# Changes to a minibinder against a metallo-beta-lactamase domain-containing protein

The target was a metallo-beta-lactamase domain-containing protein.

Target sequence: MWSQWLAPDEQHRVPLACRCLLVREEDGRLILLEAGIGAFFAPELKARYGVVEDGHVLLDNLAAAGSSHEDIDVVILSHLHFDHVGGLLAAWDGGPARLLFPNARFVASRSAWQRAKEPHARDRASFIPELITLLENSDRLVLTDGETPDCLPADYRF

Starting binder: RRIELILTLQAEDGSSEPAVVRFLVDLDPERGPSVQEKPSRVDGEDYTVTVDTDEDGTHIYITITQ

This is the structural model for those sequences.
Amino acid sequence: MWSQWLAPDEQHRVPLACRCLLVREEDGRLILLEAGIGAFFAPELKARYGVVEDGHVLLDNLAAAGSSHEDIDVVILSHLHFDHVGGLLAAWDGGPARLLFPNARFVASRSAWQRAKEPHARDRASFIPELITLLENSDRLVLTDGETPDCLPADYRF
Amino acid sequence: RRIELILTLQAEDGSSEPAVVRFLVDLDPERGPSVQEKPSRVDGEDYTVTVDTDEDGTHIYITITQ
């Protein structure tokens, strides 16, 4: 490794991304913050979205952390643009979109949700309509107007 | 109460294995958060991970150097 002969105070930096951010609460609940872009798109769209990784990065990183999407109790979504929520969908296989995280409640602000359901024309393409339908039909969507939902400890702030 | 923050870090182009970094954080309503344990190793490679909080505990800064 060429870096071993460099001066001791010289730093070597690699561009890193945080792929997965989990909180394990004192009671053992597992809370996922954001879901990333995932792999919901057909392969020909990969370059359009600027995705260089193969596969479903969030799921791979959950496995590296010793978990799976089935272990997540709460997913917190700061907004519903495709690059933050596409990871909630299974990898594309040519069939219909499939919602993962079967045991999770999905927390979002009411304003973010309303924007995703009725997007402004200029940003309509930033949302995944099938995901919006799947979340609504899951009966596990929790909307907040700034209050902390009851599925989270009180010091989570929205 | 005590919580665990679990992060996975990976090269931006996906060329590396995910590195798992774990922090134990004490949450005290009066004093704010404090980090109980500092990780010593990430992804089988030698990384230095530094965790700092600002003076009022509203921000946690994680610095990773190789």
């Amino acid at each position: 490794m060429w870096s071993q002969w460099l001066a001791p105070d010289e730093q070597h930096r690699v561009p890193l991304a945080c792929r997965c951010l989990l909180v394990r609460e004192e009671d053992g609940r597992l809370i996922l913050l954001e879901a990333g872009i995932g792999a919901f798109f057909a392969p020909e769209l990969k370059a359009r979205y600027g995705v260089v990784e193969d596969g479903h990065v969030l799921l791979d990183n959950l496995a590296a952390a010793g978990s799976s999407h089935e272990d997540i109790d709460v997913v917190i979504l700061s907004h519903l643009h495709f690059d933050h929520v596409g990871g909630l969908l299974a990898a594309w296989d040519g069939g219909p979109a499939r919602l993962l995280f079967p045991n999770a409640r999905f927390v979002a602000s009411r304003s973010a949700w309303q924007r995703a359901k009725e997007p402004h024309a200029r940003d309509r393409a930033s949302f995944i309509p099938e995901l919006i339908t799947l979340l609504e039909n899951s009966d596990r969507l929790v909307l907040t107007d700034g209050e902390t939902p009851d599925c989270l400890p009180a010091d989570y702030r929205f | 109460r005590r919580i665990e923050l679990i992060l996975t870090l990976q090269a931006e182009d996906g060329s590396s294995e995910p590195a798992v970094v774990r922090f134990l954080v004490d949450l005290d309503p009066e004093r704010g958060p404090s980090v109980q344990e500092k990780p010593s190793r990430v992804d089988g490679e030698d990384y230095t991970v530094t965790v700092d909080t600002d003076e009022d505990g509203t921000h946690i800064y994680i610095t990773i150097t190789q």

All structures and outcomes described here came from computational prediction, and none was measured.

## R to Y at 1, Q to I at 66

Changing the binder from R to Y at position 1 and Q to I at position 66 sent computed binding sharply down. R1 had formed salt bridges with target E25 and D155 and rested against target P153, whereas Q66 had no consistent partner. The variant could not be placed reliably. Loss of the positive charge was the likelier cause, although neither change was isolated.

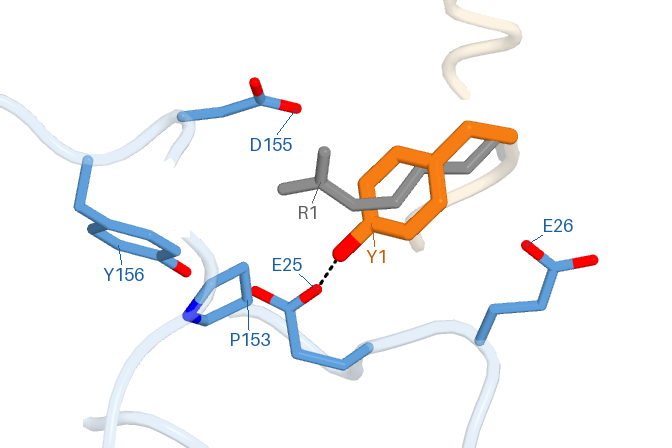
R to Y at position 1 near target E25, E26, P153, D155 and Y156, with the old side chain gray, the new orange and target residues blue. Each close-up shows one of several predicted models, with close polar atoms joined by dashes; the text follows the consensus of the predictions, so the two can differ.

## D to W at 13, V to K at 20

A variant with D to W at position 13 and V to K at position 20 was predicted to bind better and became the template, the design on which further changes were made. D13 had only grazed the target, but W13 packed against target P15 and V52, nonpolar partners suited to an indole ring. K20 kept valine's contact with target A65 and lost A64. The binder also shifted, gaining a salt bridge from E4 to target R24 and packing against target L16, while losing packing on target L22 and backbone hydrogen bonds to target R19.

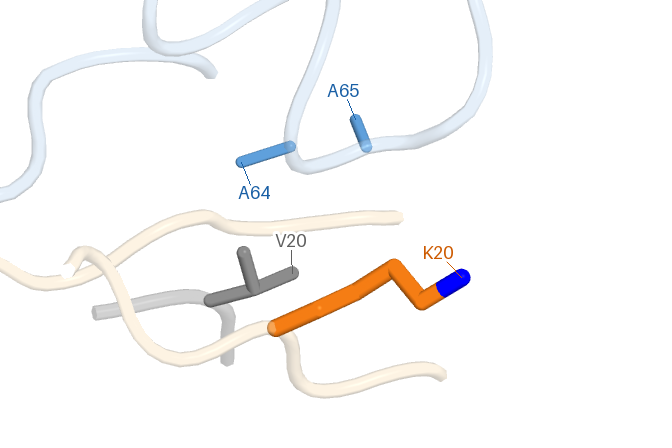
V to K at position 20 beside target A64 and A65.

## R to L at 2, E to D at 4

Together, R to L at position 2 and E to D at position 4 were computed to be strongly unfavorable. R2 had made a backbone hydrogen bond to target E26, and E4 had held target R24 through both backbone and charge. The shorter aspartate may have reached that arginine poorly, but no dependable complex emerged to show this.

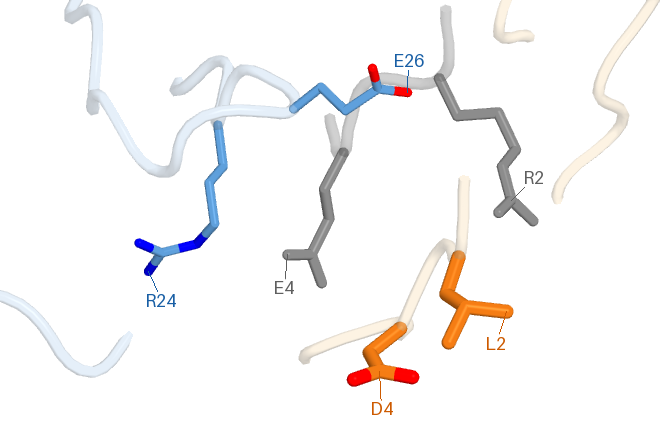
R to L at position 2 and E to D at position 4, overlaid on the template pose with target R24 and E26.

## R to E at 1, L to K at 7

With R to E at position 1 and L to K at position 7, the variant scored far below the template. Its placement was uncertain. In the old arrangement, E1 would have faced the like charges of target E25 and D155, and K7 would have brought a charge to leucine's nonpolar contact with target C18 and L21.

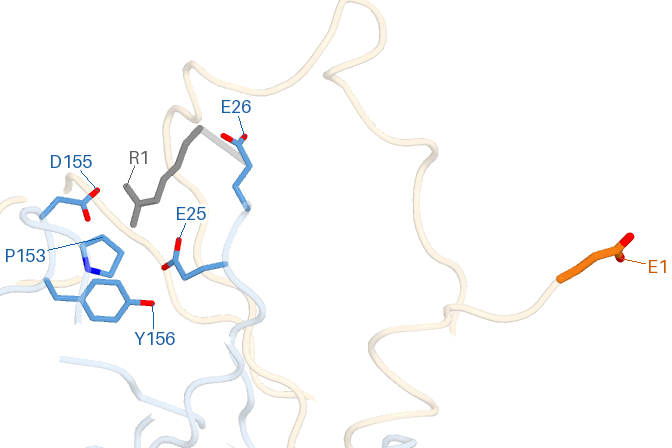
R to E at position 1, overlaid on the template pose with target E25, E26, P153, D155 and Y156.

## I to E at 3, I to M at 6

The changes I to E at position 3 and I to M at position 6 were predicted to be very harmful, leaving no well-defined binding mode. I3 had lain against target V23 and E25, where a carboxylate could have cost packing and added repulsion. I6 had paired with target L22 through its backbone, which methionine could in principle also do.

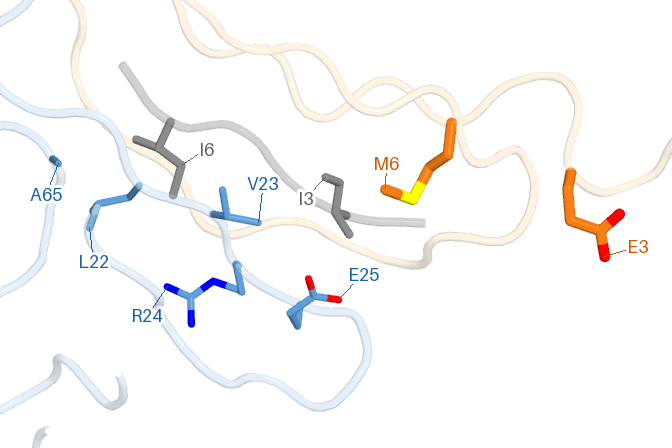
I to E at position 3 and I to M at position 6, overlaid on the template pose with target L22, V23, R24, E25 and A65.

## D to E at 52, T to S at 58

Computed binding went up with D to E at position 52 and T to S at position 58, and both entered the template. Neither old residue had a stable target contact, and afterward only S58 brushed target M1. These contacts did not explain the gain.

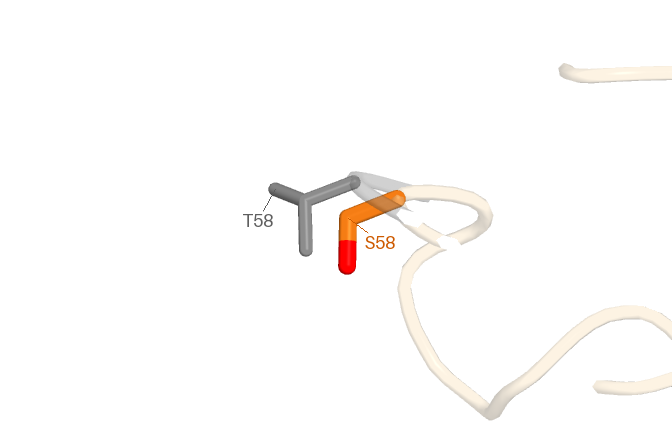
T to S at position 58, with no target residue near enough to draw.

## W to D at 13

Reverting W to D at position 13 was computed to be highly unfavorable. Packing against target P15 disappeared, the binder shifted, and T8 lost side-chain contacts with target C20 and its hydrogen bond to target N61. The tryptophan thus appeared to help seat the adjoining strand.

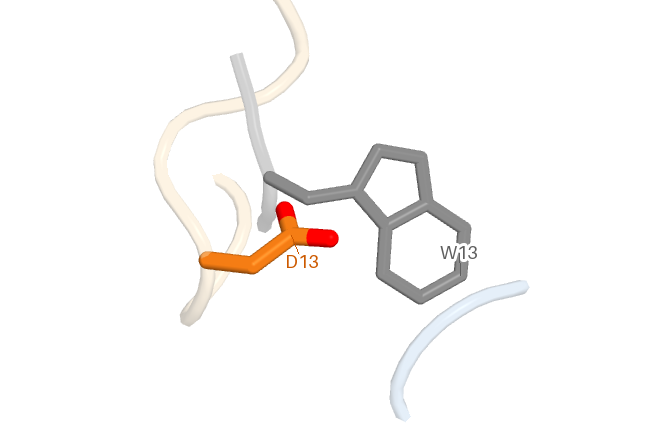
W to D at position 13, with the template binder overlaid on the new pose.

## E to N at 4, I to L at 60

The variant carrying E to N at position 4 and I to L at position 60 was predicted to bind worse. Neutral N4 retained backbone pairing with target R24 but lost the salt bridge. L60 still packed against target W2 and added a backbone hydrogen bond to target S3, so the missing charge was the more plausible cause.

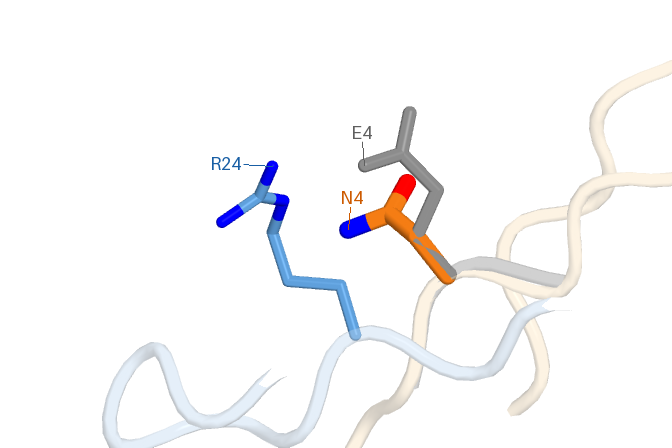
E to N at position 4 beside target R24.

## G to P at 57

Changing G to P at position 57 brought computed binding far down, with no reliable placement. G57 had scarcely reached target M1, so lost contacts offered little explanation. Proline's restricted backbone may have suited this binder loop poorly.

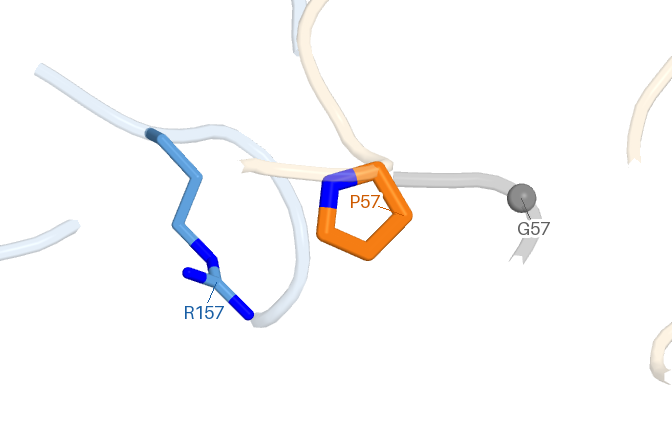
G to P at position 57, overlaid on the template pose with target R157.

## L to H at 7, T to F at 8

The combination of L to H at position 7 and T to F at position 8 scored far below the template, and its binding mode was unresolved. Histidine was a more polar partner than leucine for target C18 and L21. T8 had packed against and hydrogen-bonded to target C20 and N61; phenylalanine lacked its hydroxyl and may have crowded the site.

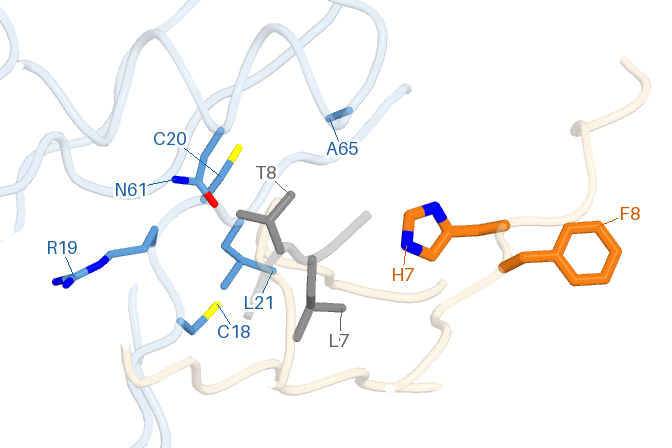
L to H at position 7 and T to F at position 8, overlaid on the template pose with target C18, R19, C20, L21, N61 and A65.

## K to V at 20

Restoring the starting residue, K to V at position 20, was predicted to be helpful and was carried forward. Valine contacted target A64 as well as A65, suggesting that a compact nonpolar group fitted these helical alanines better. Hydrogen bonds also returned from binder A11 to target R19 and from binder R22 to target A65. The earlier paired gain had therefore probably come from W13.

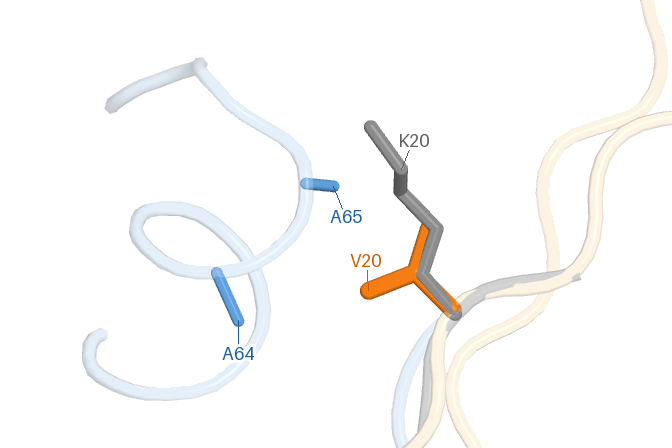
K to V at position 20 beside target A64 and A65.

## L to Q at 5

With L to Q at position 5, the binder was predicted to bind much worse and could not be positioned with confidence. L5 had only skimmed target L22 and V23, too little to explain the loss. Leucine may instead have supported the binder's own fold.

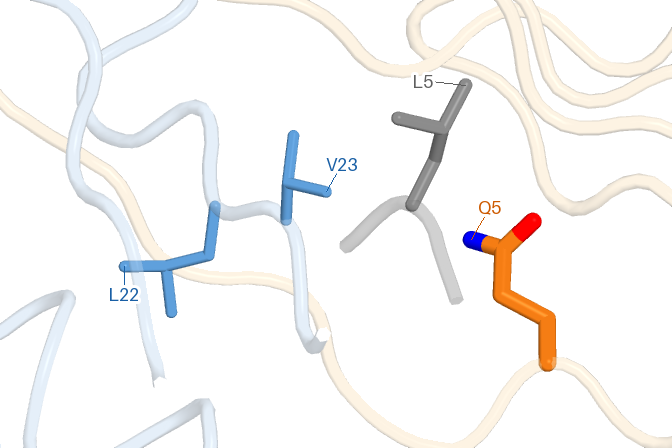
L to Q at position 5, overlaid on the template pose with target L22 and V23.

## R to K at 2, W to D at 13

Computed binding went steeply down with R to K at position 2 and W to D at position 13. K2 preserved the backbone hydrogen bond to target E26, but D13 lost tryptophan's packing against target V52. The binder moved, and its V42 and Y47 came away from target L16 and V14, respectively.

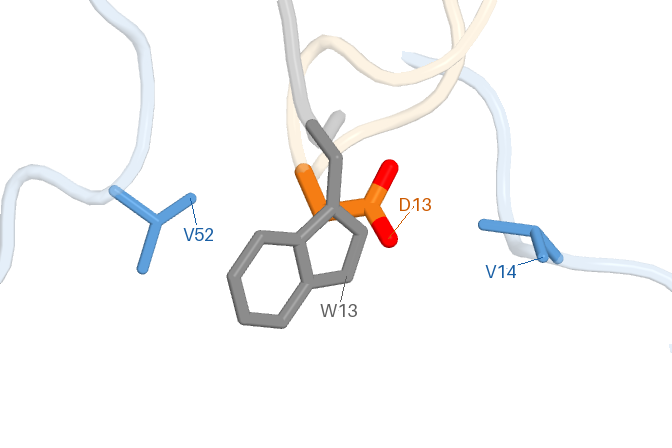
W to D at position 13 near target V14 and V52.

## R to M at 1, L to F at 27

Pairing R to M at position 1 with L to F at position 27 was computed to be unfavorable. Methionine kept contact with target P153 but lost the salt bridges to target E25 and D155, again suggesting a need for positive charge. Position 27 gave up only a marginal contact with target D155.

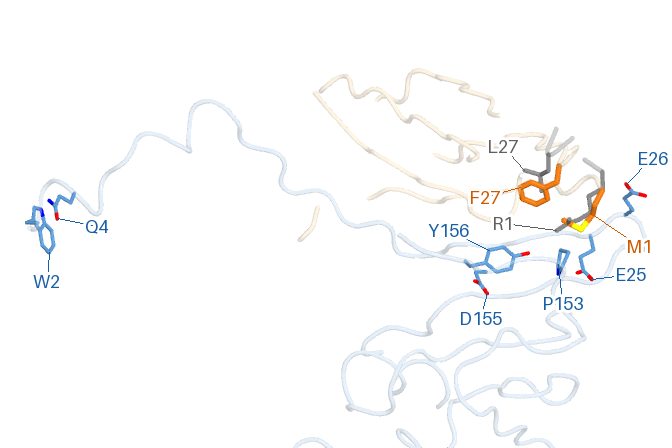
R to M at position 1 and L to F at position 27 with target W2, Q4, E25, E26, P153, D155 and Y156.

## A to V at 19

The change A to V at position 19 was predicted to be harmless, scoring about level with the template, and was not kept. Neither side chain engaged the target consistently from this spot on the second strand.

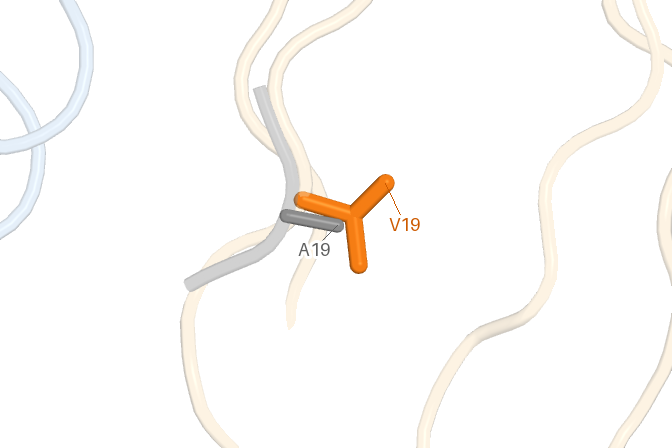
A to V at position 19, with no target residue near enough to draw.

## W to D at 13, G to P at 57

A variant combining W to D at position 13 and G to P at position 57 scored far below the template. Packing on target V52 faded, and binder V42 and Y47 lost their hold on the target's V14 and L16 patch. P57 had no lasting target contact, though here it did not prevent a defined pose.

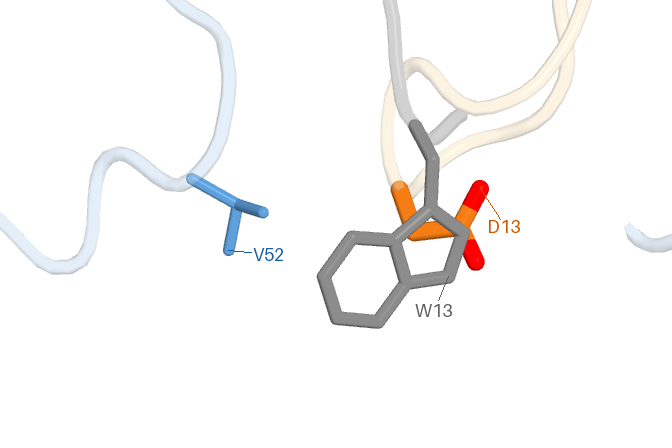
W to D at position 13 near target V52.

## W to D at 13 on the later template

Alone, W to D at position 13 was again predicted to be very harmful. The same packing against target V52, V14 and L16 was lost. This change was thus sufficient for a large drop without either partner, probably because a small charged group could not replace the ring's nonpolar surface.

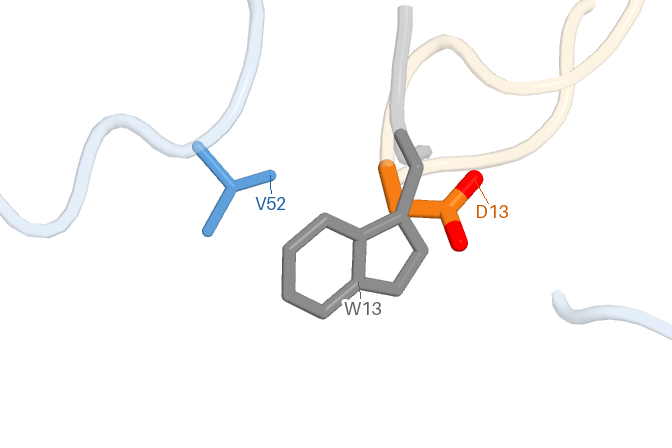
W to D at position 13 beside target V52.

## The final design

The best design carried D to W at position 13, D to E at position 52 and T to S at position 58. It was predicted to bind far better than the start, with a confidently modelled interface.

Final binder: RRIELILTLQAEWGSSEPAVVRFLVDLDPERGPSVQEKPSRVDGEDYTVTVETDEDGSHIYITITQ

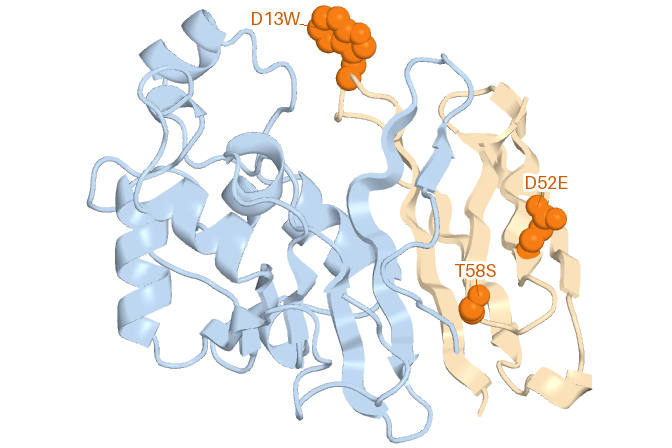
The final complex, with the target pale blue, the binder pale orange and side chains differing from the start as orange spheres.

The predictions favored a binder whose first strand and following loop paired, backbone to backbone, along target P15 to R24. Along this stretch they favored a positive R1 for target E25 and D155, a negative E4 for target R24, nonpolar residues at positions 3, 5 and 7, and a small hydroxyl-bearing T8. Apart from position 5, these preferences were inferred from paired changes.

Single changes supported a large aromatic residue at binder position 13, near target P15 and V52, and a compact nonpolar one at position 20, against target A64 and A65. The predictions argued against aspartate at 13, lysine at 20, proline at 57, removing the charges at 1 and 4, and placing polar groups at the first strand's nonpolar positions.